Minibinder edits against a Lokiarchaeum Ig-like domain protein

The target is a bacterial Ig-like domain-containing protein from Lokiarchaeum sp.

Target sequence: MKDIVNPAIIIYLPLEDGIFGNTPPGFNISITEVNLDSTWYTIQGNVTQYPLTGTIGTIDQDAWNAALEGQITIIFYAQDRAGNIGTETVIVIKRIPSQPSIPGYNMYLLYGIVFIGLIITLQKKHKS

Starting binder: DSKEEDKQYVKKYKKQKKAMKEMIKDSKKNPKKYPNGKKWIKETKEQMNKDDKEIEEFYGVSF

Modelled complex:
């Protein structure tokens, strides 16, 4: 029996423009297809396909760690046994805010430079 | 200004939490509409708890 209608996907989670840090988004989707063959998602336009083992899950942590901050496009795919592909897309935001900085430069590096300078000065005095 | 940007992200995150809470309420009223009922409610709440802790740590806020 040939199915000419693409699988239908509904994304309940993550929400459009959802805000995330290091913890990847959870997803909850619905797929409607009588002859479903395979399901997967991609992230940030990368070619790697992440198989879905269920309609609820979490975006792969390694994929999320590798994703650049900013707008992250997640595309869900469903293919039926006739080869028809349905897709649905959500865009979320990955942001890791800057750590609070100590006023001035890197204090550990600065102390290191001062210490090295003192050693050089003492060596010059010792030589003379 | 990164401090003003941080405030805007916290505001967006609070809206996200509100929408997720409303979706949980809707799933309880309309269980046939949402697949995987009780499981996704549990996992969504766990996700919000993890996100809350991370956002609190990142932005110095409290929920």

All structures and outcomes here come from computer prediction rather than measurement, so real binding may differ.

1. F58W, in the binder's second helix, is predicted to be deleterious. Tryptophan lies against the same target loop residues as phenylalanine, I96 and P97, so the larger ring finds no new partner. The contacts don't explain the drop, and the starting design remains the baseline.

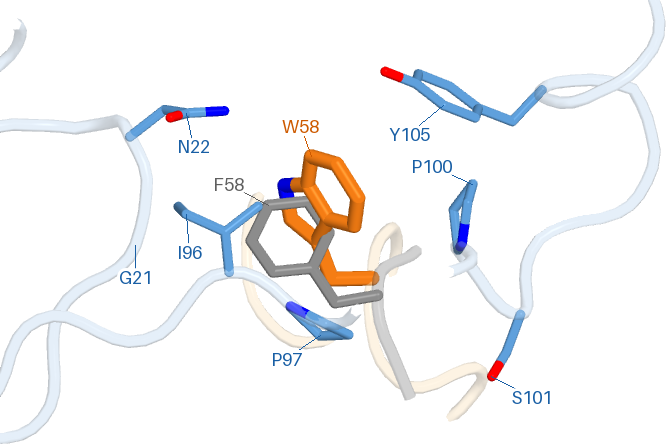
F58W near target I96 and P97, with the old side chain gray, the new one orange and target residues blue. Here and below, any dashes link polar atoms that lie close in one sampled model; the text follows the consensus of the predictions, so the two can differ.

2. With K12T and Y13F in the first helix, predicted affinity falls. Threonine still contacts target I19, and binder position 13 only grazes it with either ring. Farther away, binder Q47 loses its hydrogen bond to the backbone of target G26. Neither edit can be blamed separately, and both are dropped.

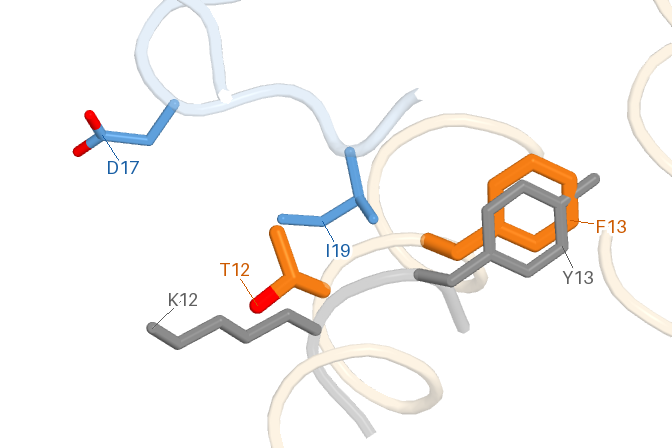
K12T and Y13F beside target D17 and I19.

3. E43H with F58N, both in the second helix, is predicted to be beneficial. Glutamate hardly reached target I56, whereas histidine rests against I56 and G57 and hydrogen-bonds to the backbone of target F27. Asparagine keeps target P97 but gives up I96. A ring that can also hydrogen-bond plausibly suits these strands, though the edits share the credit. Both enter the baseline.

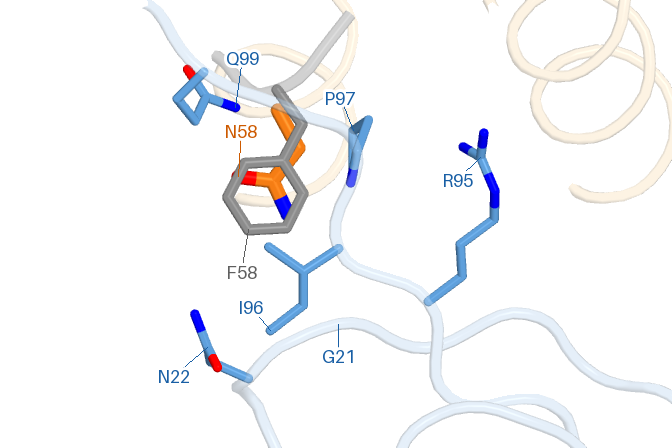
F58N among target R95, I96, P97 and Q99.

4. The variant with E5F in the first helix and K39M in the second is inferior by the score. Binder E5 forms a salt bridge with target R95, which uncharged phenylalanine cannot replace. Methionine stays at the fringe of target I56, as lysine did. The lost charge pair is a possible cause, but it isn't tested alone.

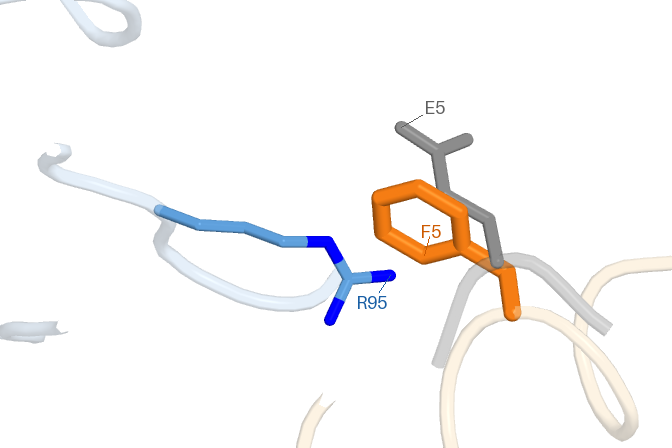
E5F next to target R95.

5. Combining E5Y and K12N makes predicted binding much weaker. Tyrosine also forfeits the salt bridge and only brushes target R95, while asparagine keeps the contact with target I19. These contacts don't show why the penalty is so much larger than in the previous variant.

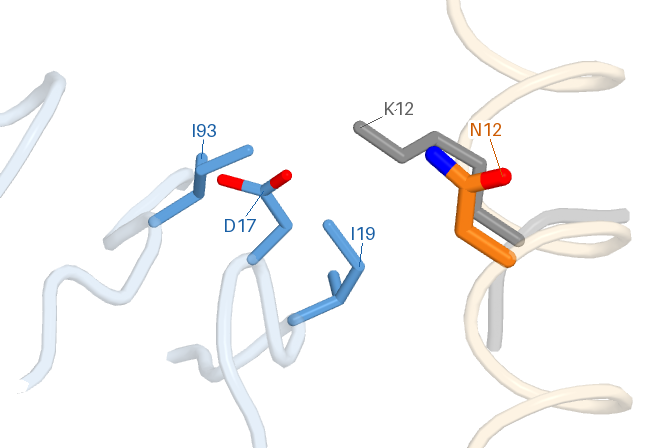
K12N with target D17, I19 and I93.

6. Y34V and N36F, in the loop between the binder's helices, are predicted to be harmful. Valine loses most of tyrosine's contact with target Y12. Phenylalanine meets Y12 instead, abandoning asparagine's hydrogen bond to target T55 and its contact with I56. The backbone hydrogen bond from binder K33 to Y12 also goes, suggesting that the original loop seats better here.

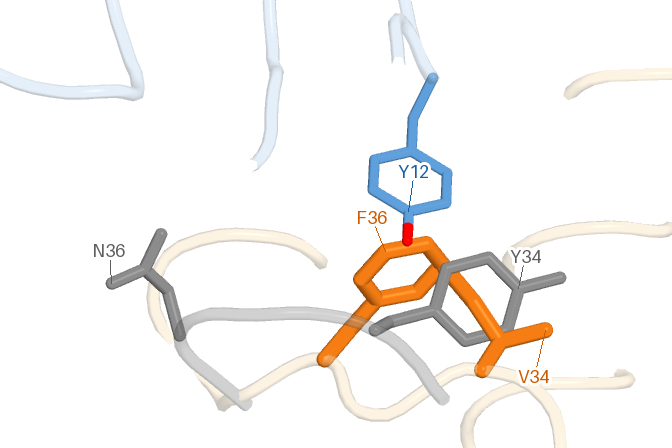
Y34V and N36F near target Y12, with the old binder overlaid on the new pose.

7. Predicted affinity falls sharply with E54F and E57A in the second helix. Binder E54 hydrogen-bonds to the backbone of target N22 and T23 and to the T23 side chain. Phenylalanine touches target G21, N22 and P97 but has no polar atoms to satisfy that loop. Binder position 57 has no lasting contact either way, so E54F is the likelier cause.

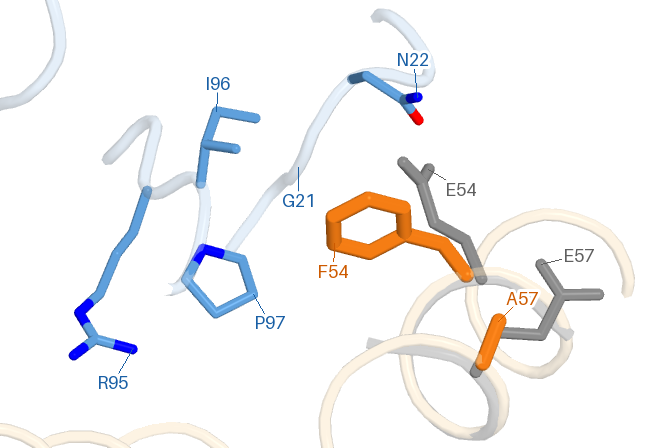
E54F and E57A near target G21, N22 and P97, with the old binder overlaid on the new pose.

8. D6N in the first helix plus D51S in the second is superior by the score. Asparagine trades a salt bridge with target R95 for a hydrogen bond, and serine largely withdraws from target F20. Binder Q16 gains a hydrogen bond to the backbone of target D17. Taking a charge away from a hydrophobic ring may help, but the edits aren't separated. Both are carried forward.

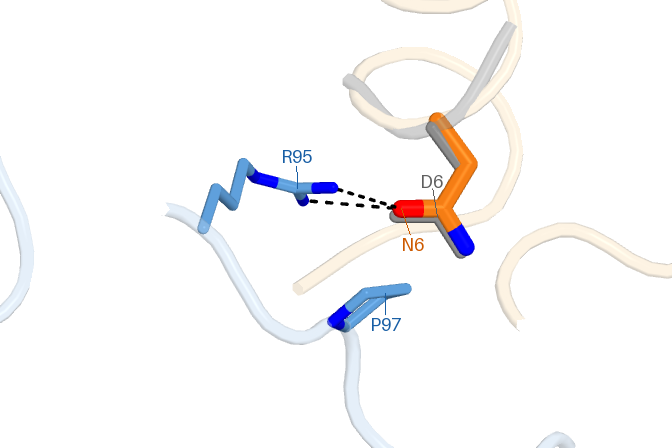
D6N beside target R95 and P97.

9. I55A, in the second helix, is predicted to be neutral. Alanine is too short to keep isoleucine's contact with target I19, but binder Y13 now leans on that residue, which may compensate. The baseline keeps I55.

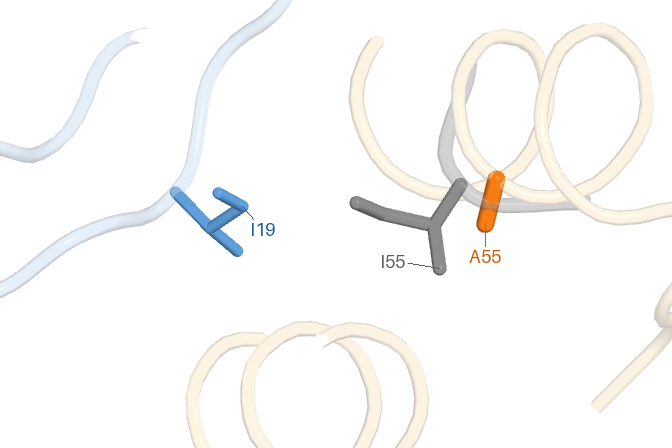
I55A opposite target I19.

10. For H43E with T44Q in the second helix, predicted binding is weaker. Histidine's contacts with target G26, F27 and I56 disappear, as does threonine's with target L13. Both new side chains hydrogen-bond to target T58, and the binder shifts, breaking the salt bridge between its E5 and target R95. The new bonds apparently don't repay what is lost.

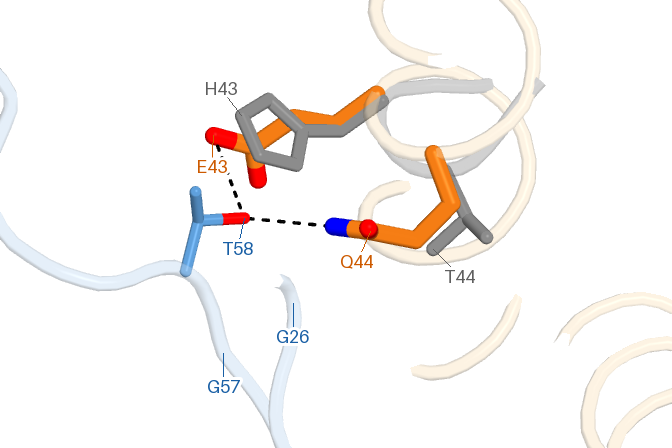
H43E and T44Q with target G26, G57 and T58, the old binder overlaid on the new pose.

11. K12F together with Y59F is predicted to be strongly deleterious. The ring at binder position 12 keeps target I19 and adds D17, but neighboring binder Q16 loses its hydrogen bonds to the backbone of both. At the end of the second helix, F59 still meets target P97 but lacks the hydroxyl that bonded to R95. Either change could account for the fall.

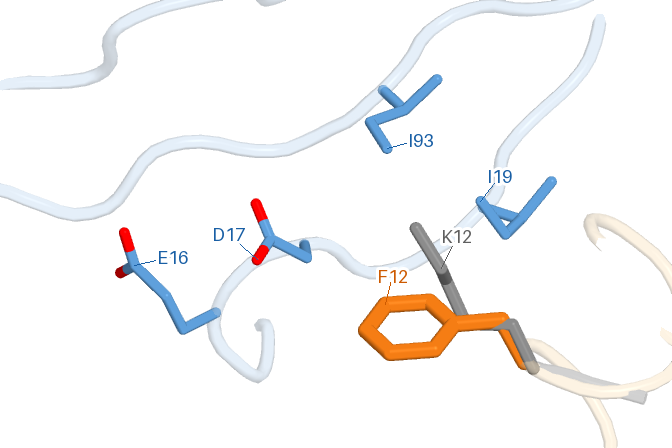
K12F among target E16, D17, I19 and I93.

12. On its own, W40F in the second helix is predicted to be helpful. Phenylalanine covers target Y12 and N28 just as tryptophan did. Binder M23 regains contact with target L13, although binder H43 loses its hydrogen bond to the F27 backbone. The smaller ring may let the helices settle better against these strands, and it joins the baseline.

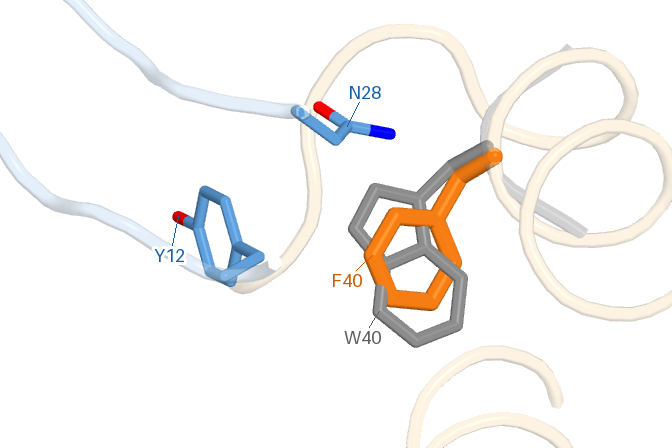
W40F against target Y12 and N28.

13. Reversing a loop charge with K33E leaves predicted affinity about the same. This binder residue hydrogen-bonds to target Y12 through its own backbone, which probably explains why the side chain matters little. The edit isn't kept.

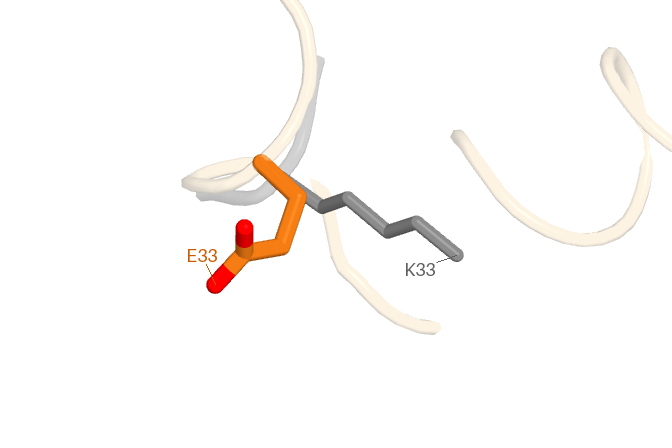
Close-up of K33E, with no target residue near enough to be drawn.

14. D1N with E54Q is predicted to be harmless, but brings no gain. At the binder's N-terminus, asparagine loses aspartate's salt bridge to target R95 and its hydrogen bonds to S98. Glutamine preserves glutamate's hydrogen bonds to target G21, N22 and T23, suggesting that this loop needs a polar partner more than a charge. The baseline is unchanged.

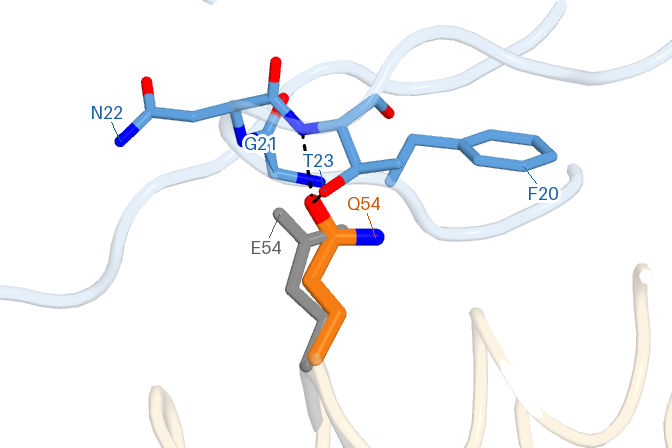
E54Q along target F20, G21, N22 and T23.

15. The pair E5Y and K33D is level with the baseline by the score. The salt bridges from binder positions 1 and 5 to target R95 both vanish, while D33 keeps the backbone bond to target Y12. Binder N36 gains hydrogen bonds to target N28 and I29, perhaps offsetting the loss. E5 is evidently dispensable in this setting, which casts some suspicion on K12N in variant 5. Neither edit is adopted.

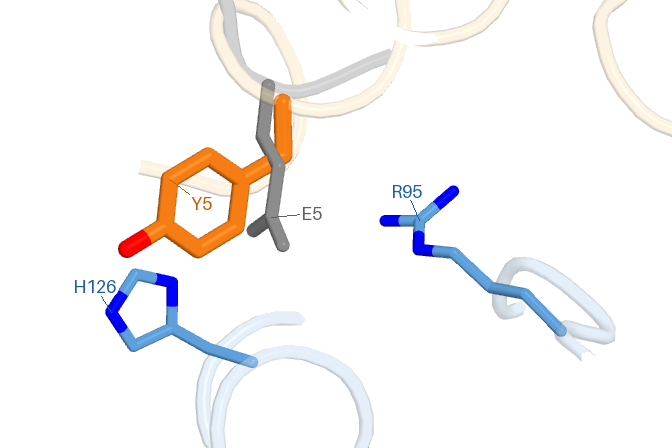
E5Y with target R95 and H126, the old binder overlaid on the new pose.

16. Y9I with E54V is predicted to be very harmful. In the first helix, tyrosine spans target I19, I93 and R95, whereas isoleucine only skims I19 and R95. Valine cannot hydrogen-bond to the target's G21–T23 loop, and binder N6 also loses its bond to R95. With both sites stripped at once, the cost can't be divided between them.

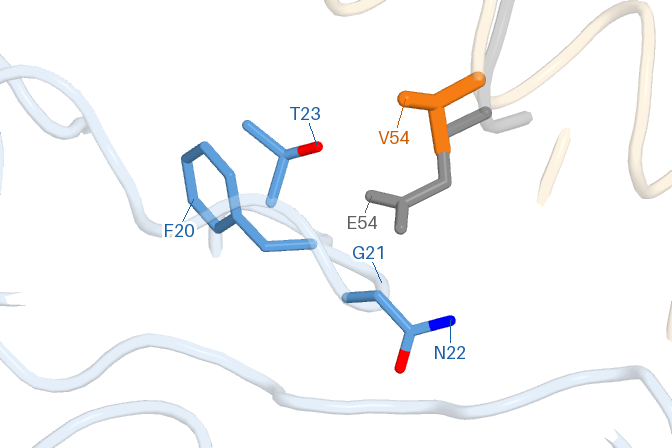
E54V facing target F20, G21, N22 and T23.

The best design is variant 12, which carries D6N, W40F, E43H, D51S and F58N. It is far superior to the start by the score, and its interface is predicted with confidence.

Final binder: DSKEENKQYVKKYKKQKKAMKEMIKDSKKNPKKYPNGKKFIKHTKEQMNKSDKEIEENYGVSF

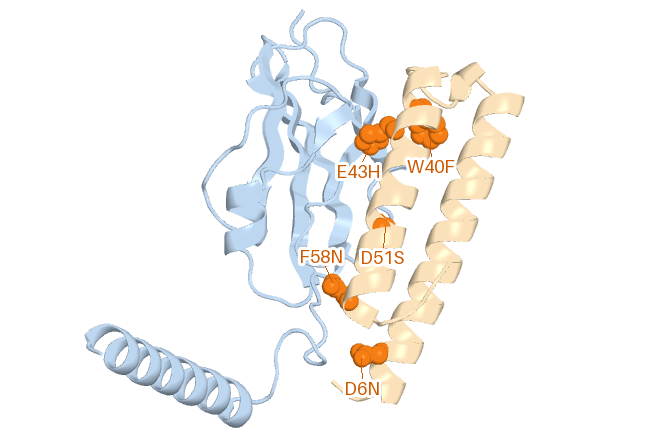
The final complex, with the target pale blue, the binder pale orange and side chains that differ from the start as orange spheres.

Against this target, the predictions favor a long polar side chain, glutamate or glutamine, at binder position 54 to hydrogen-bond with the G21–T23 loop. Both variants with a hydrophobic residue there fare much worse. Around target I19, I93 and R95, they favor keeping binder Y9, K12 and Y59, with Q16 bonding to the nearby backbone, although these positions are never tested alone. Target R95 is well served by neutral hydrogen-bonding partners such as binder N6 and Y59, and its salt bridges appear negotiable.

On the target's strands, the predictions prefer binder F40 over tryptophan against Y12 and N28, which is the only gain isolated to one edit. They also support H43 against G26, F27 and I56, T44 against L13, and the original Y34 and N36 in the binder loop. Small polar residues at binder positions 51 and 58 accompany gains, while positions 33 and 55 tolerate the changes tried. The main things to avoid are tryptophan at 40 or 58 and hydrophobic replacements for the side chains that hydrogen-bond at 36, 54 and 59.